Q: The target is a bacterial phosphoribosylglycinamide formyltransferase: MPHPVMFDDADPVLARVRTIALGLPEATEKIAHGRPTFRCGKMFAVYGGSRRGQTATVLPTALLLIPDPAERAALEQDTRFFVPAYLGAYGWLALELSADCDWAEVAELLDASFRQVAPARAITRLPE
The starting antibody Fv is: VH: EVQLLESGGGLVQPGGSLRLSCAASGFTVKNYFMSWVRQAPGKGLEWVSSIRYYNGFTYYADSVKGRFTISRDNSKNTLYLQMNSLRAEDTAVYYCARQPRLYLKRKNSESVWGQGTTVTVSS VL: QAVLTQPASLSASPGASASLTCTLRSGINVRGKYVYWYQQKPGSPPQYLLRYLSDSSKQQGSGVPSRFSGSKDASANAGILLISGLQSEDEADYYCMIFIYFDQVFGGGTKLTVL

Structure prediction before any mutation:
Amino acid sequence: MPHPVMFDDADPVLARVRTIALGLPEATEKIAHGRPTFRCGKMFAVYGGSRRGQTATVLPTALLLIPDPAERAALEQDTRFFVPAYLGAYGWLALELSADCDWAEVAELLDASFRQVAPARAITRLPE
Amino acid sequence: EVQLLESGGGLVQPGGSLRLSCAASGFTVKNYFMSWVRQAPGKGLEWVSSIRYYNGFTYYADSVKGRFTISRDNSKNTLYLQMNSLRAEDTAVYYCARQPRLYLKRKNSESVWGQGTTVTVSS
Amino acid sequence: QAVLTQPASLSASPGASASLTCTLRSGINVRGKYVYWYQQKPGSPPQYLLRYLSDSSKQQGSGVPSRFSGSKDASANAGILLISGLQSEDEADYYCMIFIYFDQVFGGGTKLTVL
């Protein structure tokens, strides 16, 4: 059975996420389990999720991503980041977004997540 | 050593045009969020324009929209500001700046500013 | 209505502390924003000092002494640059900056005098 749509396609926060994520080389969007997912073959971001242990409470503007391994410990100490349900078991972190968040930071986080999954040819098109 | 060097400033009449250049060394311009920031004599800093790394999206202050165009030439590692329809209030020192990056595994994560180039708009 | 408001001037004695404020306009919550700080001495370009979101999300600029630090006053909707152990070379203009989306917005600057 198809999953119910769990996001608003007119959401202005999602529109900004799409602009940043789909600007990465070969990046695509696929709706999976009712949520936007961003991929370069493999997933590097998901829009929307729940906290681990609180799956009944949906966070529709959460951005789920793979942290840079060198920054993981610092991000885990940052109270804005949380461990999401399901993907948290695979080392993903999540951040709730808003219109007034630091979008330069969001762009850096998406770049870092993309680098964890993208093939070498796509990564060579990015900043060193 | 990371450096930014602005050039192309000068005296120009109202309504005139000028192109500023910012030559970068020690890093690749397209890999960074780059900005032009100006400072009128005796006044504070005013952001003018930025160009985002990789995909090249551009952003402009309301005071310059439609008159100024930021661009870069990746083969020359140079940032540009094309200024048209210049006004007396555009008189300022124009700085080229590189925004700092969050993650240290990338080369050169710090903010860098050039020394500035002076634009004077007067009859 | 200015987006960021800084007092035009501030004086403090050598060895004391200075607390420079950067107040955000109503409708923009300081809690969600990195506040960037820059120092500018006469005849020189601005230099990056630090940015501060929270104690867990901050960055000190390279070579910037630890006596410079950032904080926030949430009740005043303000970012704060704290300079402790003031030295004569700290006499300068100080600017705050925030991003609104990808637009940069600077405060008007504070002239710090060390007497």
């Amino acid at each position: 059975m198809p999953h119910p749509v769990m996001f608003d396609d007119a959401d202005p926060v999602l529109a900004r996420v799409r602009t940043i994520a789909l600007g990465l080389p070969e990046a695509t969007e696929k709706i999976a389990h009712g949520r936007p997912t961003f991929r370069c073959g493999k997933m590097f971001a998901v829009y929307g999720g729940s906290r681990r242990g609180q799956t009944a409470t949906v966070l529709p503007t959460a951005l789920l991503l793979i942290p840079d391994p060198a920054e993981r410990a610092a991000l885990e100490q940052d109270t804005r980041f949380f461990v999401p349900a399901y993907l948290g078991a695979y080392g993903w972190l999540a951040l709730e977004l808003s219109a007034d968040c630091d979008w330069a930071e969001v762009a850096e986080l998406l770049d870092a997540s993309f680098r964890q999954v993208a093939p070498a040819r796509a990564i060579t098109r990015l900043p060193e | 050593e990371v450096q930014l060097l602005e050039s192309g400033g000068g005296l120009v009449q109202p309504g005139g045009s000028l192109r500023l250049s910012c030559a970068a060394s020690g890093f690749t311009v397209k890999n960074y969020f780059m900005s032009w920031v100006r400072q009128a004599p005796g006044k504070g800093l005013e952001w003018v324009s930025s160009i985002r790394y990789y995909n090249g999206f551009t952003y402009y202050a309301d005071s310059v929209k439609g008159r100024f165009t930021i661009s870069r030439d990746n083969s020359k590692n140079t940032l540009y500001l094309q200024m048209n329809s210049l006004r007396a209030e555009d008189t300022a020192v124009y700085y080229c700046a590189r925004q700092p990056r969050l993650y240290l595994k990338r080369k050169n994560s710090e903010s860098v500013w050039g020394q500035g180039t002076t634009v004077t708009v007067s009859s | 209505q200015a987006v960021l408001t800084q007092p035009a001037s501030l004086s403090a004695s050598p060895g004391a502390s200075a607390s420079l404020t950067c107040t955000l306009r109503s409708g923009i919550n300081v809690r969600g924003k990195y506040v960037y700080w820059y120092q500018q001495k006469p005849g020189s370009p601005p230099q990056y000092l630090l940015r501060y979101l929270s104690d867990s999300s901050k960055q000190q600029g390279s070579g910037v002494p630890s006596r410079f630090s950032g904080s926030k006053d949430a009740s005043a909707n303000a970012g704060i640059l704290l300079i402790s152990g003031l030295q004569s070379e700290d006499e300068a203009d100080y600017y705050c900056m925030i991003f609104i989306y990808f637009d940069q917005v600077f405060g008007g600057g504070t002239k710090l005098t060390v007497l």

A: Every structure and binding effect here is predicted by computation rather than measured.

Q: Numbering each chain sequentially, with H: for heavy, L: for light and target residues unprefixed, what does H:Y54A + L:Y101R do?

A: It is predicted to be strongly deleterious. Originally H:Y54 in CDR-H2 rests against G23, L24 and P25, and L:Y101 in CDR-L3 against R16 and W103. Without both rings, the antibody cannot be placed reliably.

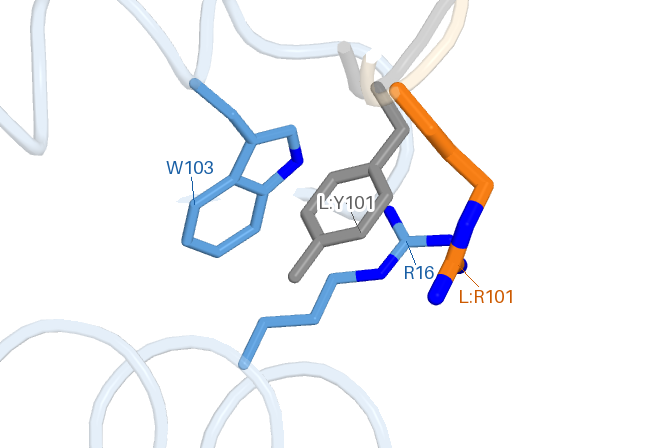
L:Y101R is laid onto the earlier pose, old side chain gray, new one orange, and target residues R16 and W103 blue. Only one of the repeated predictions is pictured each time, with dashes for its possible hydrogen bonds; the discussion ignores those that don't recur across predictions.

Q: And H:R101K + L:Y101A?

A: This too is predicted to be strongly deleterious. Lysine keeps the positive charge that H:R101 in CDR-H3 holds near R115, while alanine removes the ring beside W103. No dependable pose emerges.

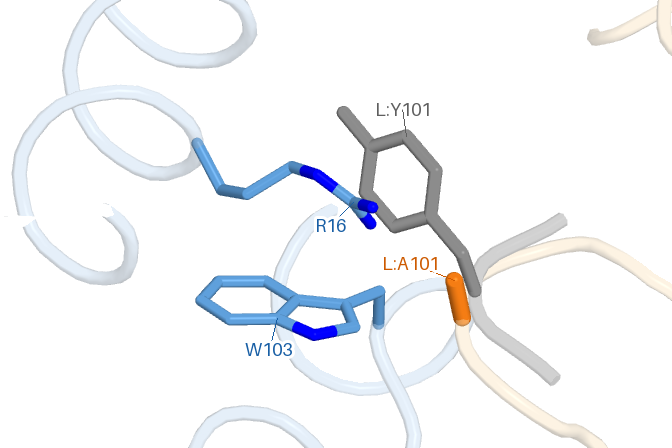
L:Y101A is shown with R16 and W103.

Q: What about H:Y53I + L:Y36L?

A: The prediction is strongly deleterious. H:Y53 in CDR-H2 leans on P127, and L:Y36 in CDR-L1 grazes D102. The mutant's placement is uncertain, and neither replacement can be blamed alone.

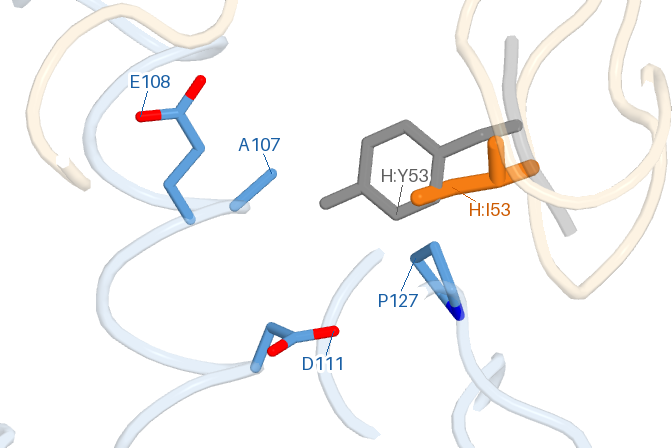
H:Y53I is shown with A107, E108, D111 and P127.

Q: How does H:R52Y + L:S57R fare?

A: It is predicted to be highly deleterious. H:R52 in CDR-H2 contacts I20, and L:S57 in CDR-L2 hydrogen-bonds to D78 and R80. An arginine might crowd or repel R80, but there is no trustworthy pose to check.

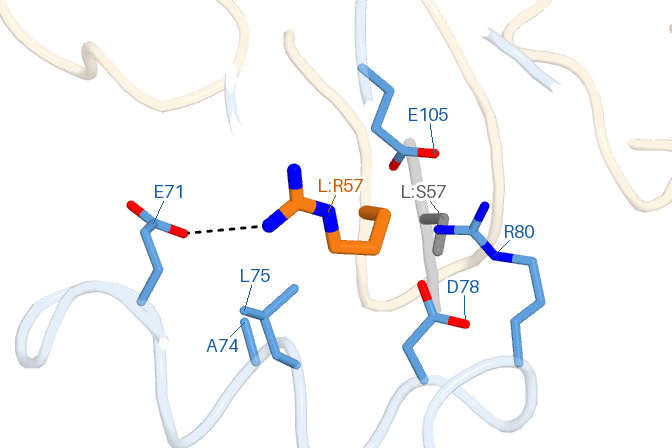
L:S57R is shown with L75, D78 and R80.

Q: What does H:Y54W do?

A: It is predicted to be neutral. Tryptophan trades the tyrosine's contacts with G23, L24 and P25 for A107, and H:R106 no longer sits near the like-charged R115. Gains and losses may cancel.

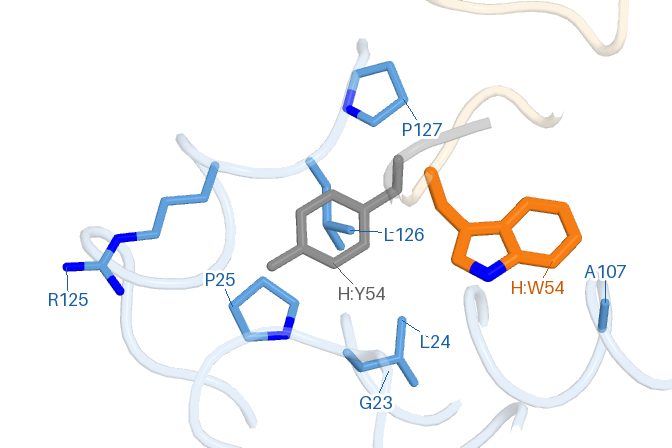
H:Y54W is shown with G23, L24, P25 and A107.

Q: And L:S57Y + L:Y101S?

A: A strongly deleterious effect is predicted. The mutant replaces both the serine bonded to D78 and R80 and the ring against R16 and W103, leaving its new contacts unresolved.

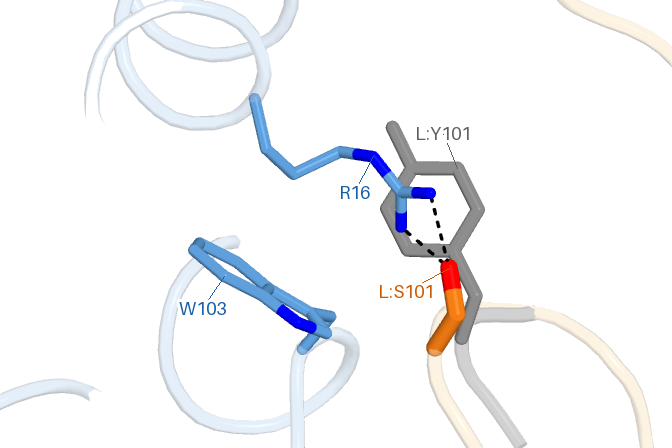
L:Y101S is shown with R16 and W103.

Q: What about H:Y53R + L:Y101S?

A: Again, the prediction is strongly deleterious. Polar side chains replace the rings facing P127 and W103, plausibly costing hydrophobic contact, and no reliable pose remains.

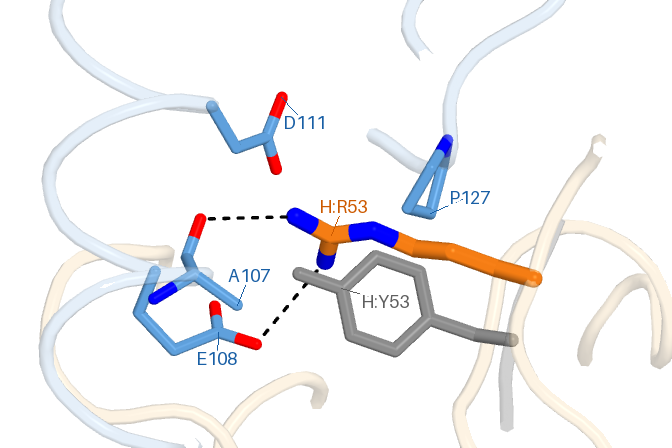
H:Y53R is shown with E108, D111 and P127.

Q: And H:Y54N + L:Y101S?

A: This pair is predicted to be deleterious, though less severely. It gives up the rings against P25 and W103, but its placement is too uncertain to explain the smaller penalty. The start remains the best design so far.

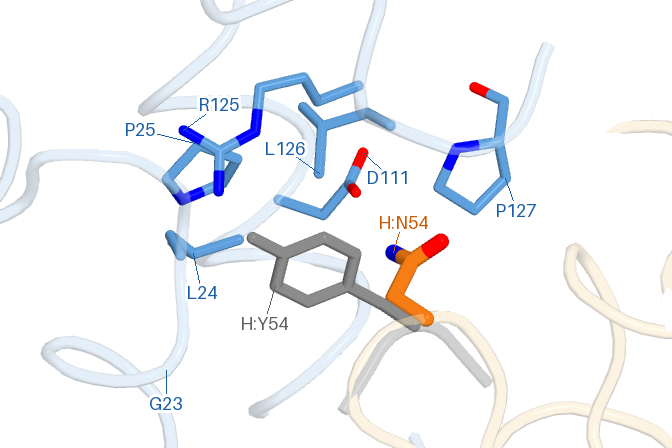
H:Y54N is laid onto the earlier pose near G23, L24, P25 and D111.

Q: How does H:Y54N + H:L102Y fare?

A: It is predicted to be beneficial and becomes the best design so far. H:N54 exchanges contact with G23, L24 and P25 for a hydrogen bond to D111. In CDR-H3, H:Y102 keeps leucine's contacts with the helical residues E105 and E108, reaches A104 and D102, and hydrogen-bonds to D102 and, through backbone, to E108. Hydrogen-bond donors plausibly suit this acidic surface, though either replacement could drive the gain.

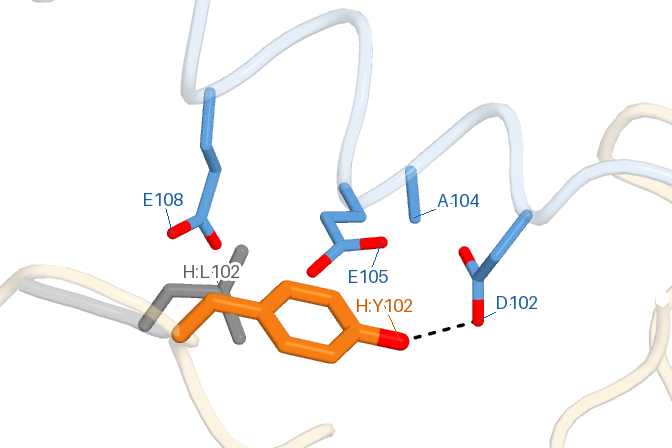
H:L102Y is shown with D102, A104, E105 and E108.

Q: With both carried forward, what does H:N54I do?

A: The prediction is neutral, so asparagine stays. Isoleucine loses the hydrogen bond to D111 but nestles against L24 and D111, suggesting that this bond is replaceable.

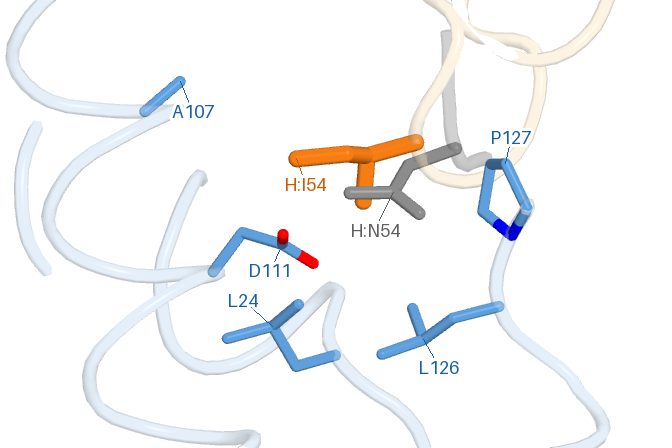
H:N54I is shown with L24, A107 and D111.

Q: What about L:K33N in CDR-L1?

A: It is predicted to be strongly deleterious. The contacts do not explain this: both residues touch D100 and hydrogen-bond to its backbone, and H:Y103 even gains a bond to R80. Losing positive charge beside an acidic loop is one possible cause.

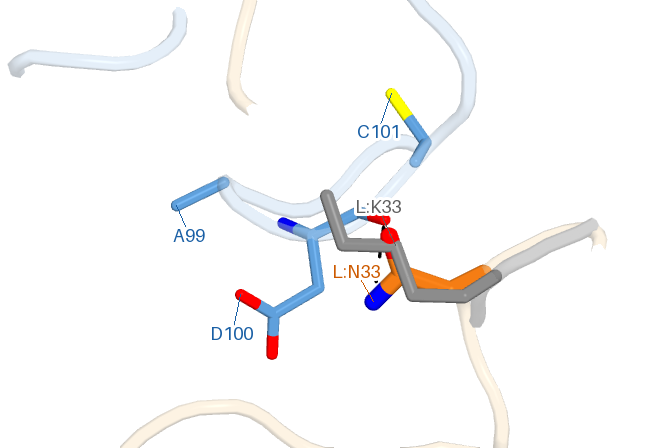
L:K33N is shown with A99, D100 and C101.

Q: And next door, L:Y34R?

A: A strongly deleterious effect is predicted. The tyrosine lies against D102 and E105 and hydrogen-bonds to E105. Arginine forms salt bridges with both but approaches R80, while L:S57 loses its bond to D78. Repulsion and lost ring contact may outweigh the bridges.

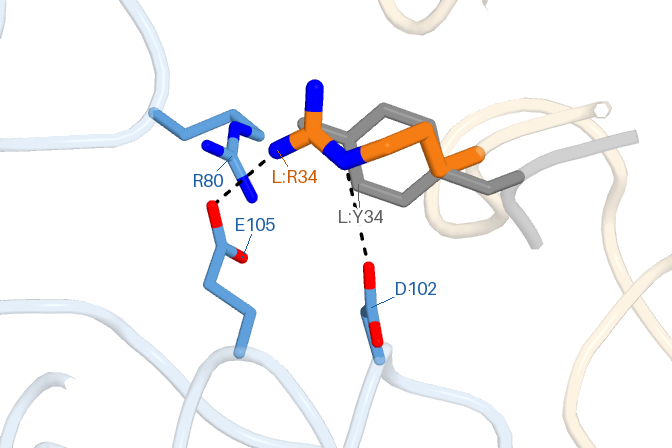
L:Y34R is shown with R80, D102 and E105.

Q: What does L:Y101S do alone?

A: It is predicted to be strongly deleterious. Swapping the ring against R16 and W103 for serine is enough to leave the pose undetermined, so it probably contributes to the earlier losses involving this replacement.

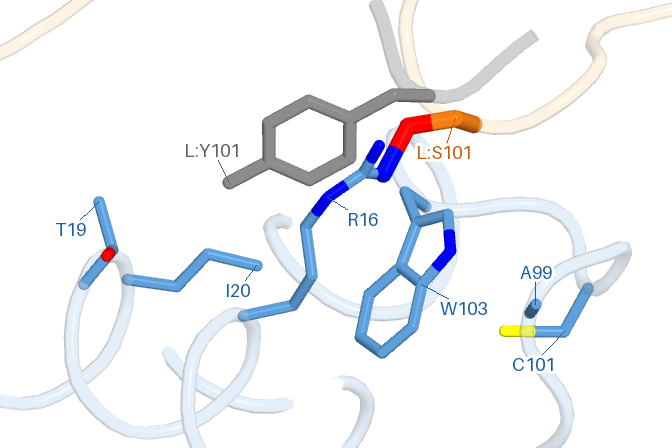
L:Y101S is shown with R16, C101 and W103.

Q: How about L:F99M in CDR-L3?

A: This mutant is predicted to be beneficial and is now the best design so far. Phenylalanine only brushes D102, and methionine brushes D102 and A104. A flexible side chain may fit more easily, but such faint contacts explain little.

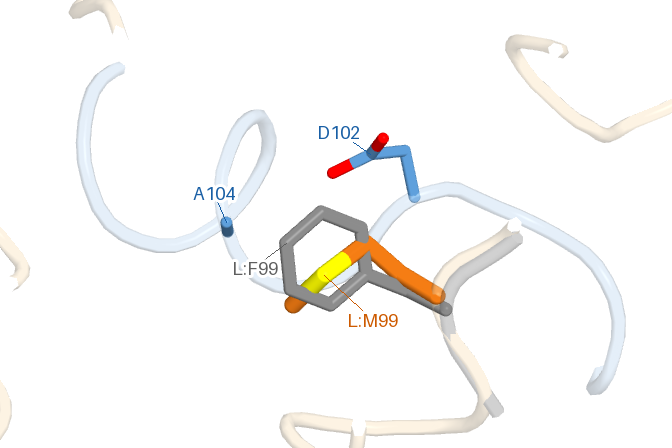
L:F99M is shown with D102 and A104.

Q: Keeping L:M99, what does H:Y103I do?

A: The prediction is strongly deleterious. This CDR-H3 tyrosine spans the helical residues E71, L75, E105 and L109, with a hydrogen bond to E105 and a backbone bond to E108. Isoleucine yields no credible pose, probably because it lacks the ring's reach and hydroxyl.

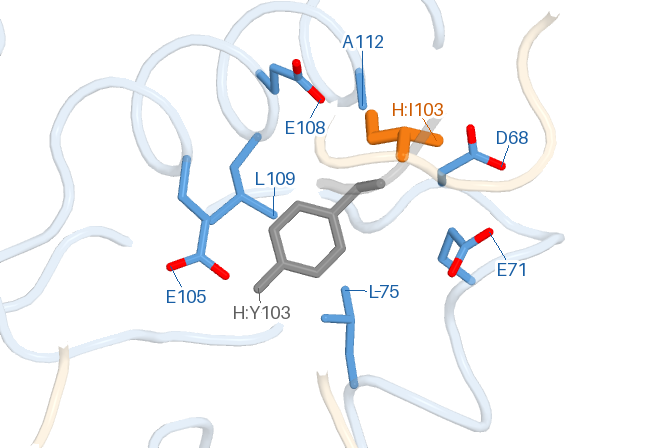
H:Y103I is shown with E71, L75, E105 and L109.

Q: And L:Y101G?

A: It is predicted to be beneficial and is carried forward. Ring contacts with R16 and W103 give way to backbone-to-backbone hydrogen bonds with the target's C101 and W103. L:F102 now reaches R16, and H:N54 reaches P127. Glycine may permit a close approach or backbone shape unavailable to serine, alanine or arginine, although the latter two appear only in pairs.

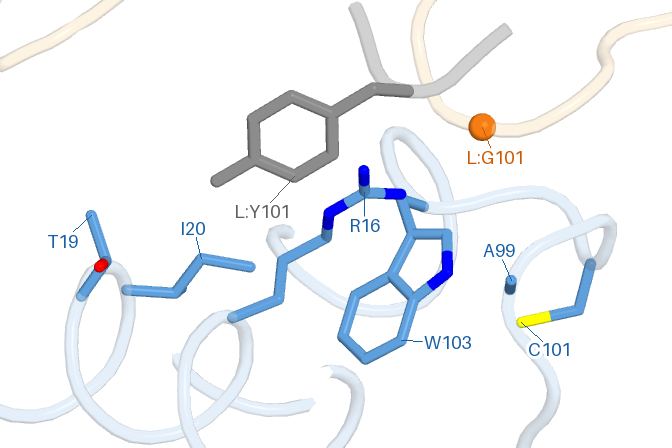
L:Y101G is shown with R16, C101 and W103.

Q: What about H:L104R + L:K33R?

A: A beneficial effect is predicted, and both are kept. In CDR-H3, H:L104 only skims E108, whereas arginine hydrogen-bonds to the backbone of P127 and E128 and lies against R115 despite their like charges. L:R33 keeps lysine's bond to the D100 backbone and adds a salt bridge with D100. Elsewhere, H:R101 gains a bond to the E128 backbone and H:R106 a salt bridge with E71, while H:Y53 loses contact with E108. The two replacements' contributions cannot be separated.

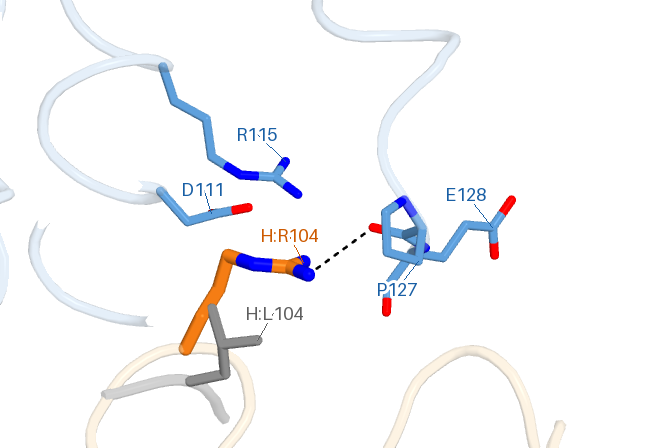
H:L104R is shown with R115, P127 and E128.

Q: Which design is best overall?

A: The one combining H:Y54N + H:L102Y + H:L104R + L:K33R + L:F99M + L:Y101G is predicted to be far better than the start, with a confidently modelled interface: VH: EVQLLESGGGLVQPGGSLRLSCAASGFTVKNYFMSWVRQAPGKGLEWVSSIRYNNGFTYYADSVKGRFTISRDNSKNTLYLQMNSLRAEDTAVYYCARQPRYYRKRKNSESVWGQGTTVTVSS VL: QAVLTQPASLSASPGASASLTCTLRSGINVRGRYVYWYQQKPGSPPQYLLRYLSDSSKQQGSGVPSRFSGSKDASANAGILLISGLQSEDEADYYCMIMIGFDQVFGGGTKLTVL

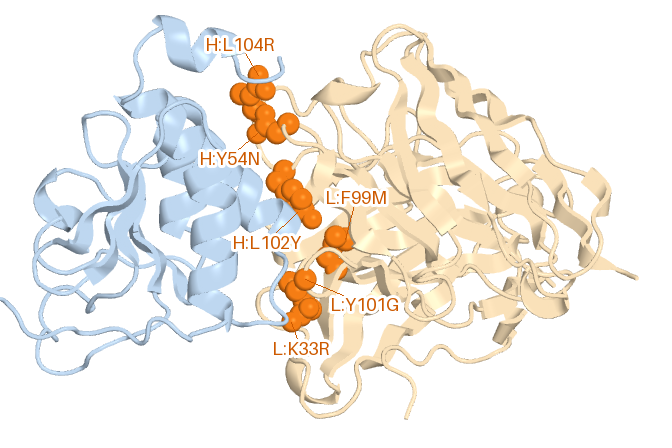
The final complex shows the target pale blue, the binder pale orange and side chains differing from the start as orange spheres.

Q: What does this target want from a binder?

A: The predictions favor tyrosines at H:102 and H:103, offering rings and hydroxyls to the acidic stretch from D102 to L109. They favor positive charge at L:33 beside D100, and arginine at H:104 reaching the target's C-terminal backbone, though H:Y102 and H:R104 are supported only by paired replacements. In CDR-L3 they favor methionine at L:99 and glycine at L:101 for backbone pairing, with L:F102 covering I20 and W103. H:54 tolerates varied side chains.

They disfavor isoleucine at H:103, asparagine at L:33, serine at L:101 and arginine in place of L:Y34. Even on this acidic surface, added positive charge is not always predicted to help.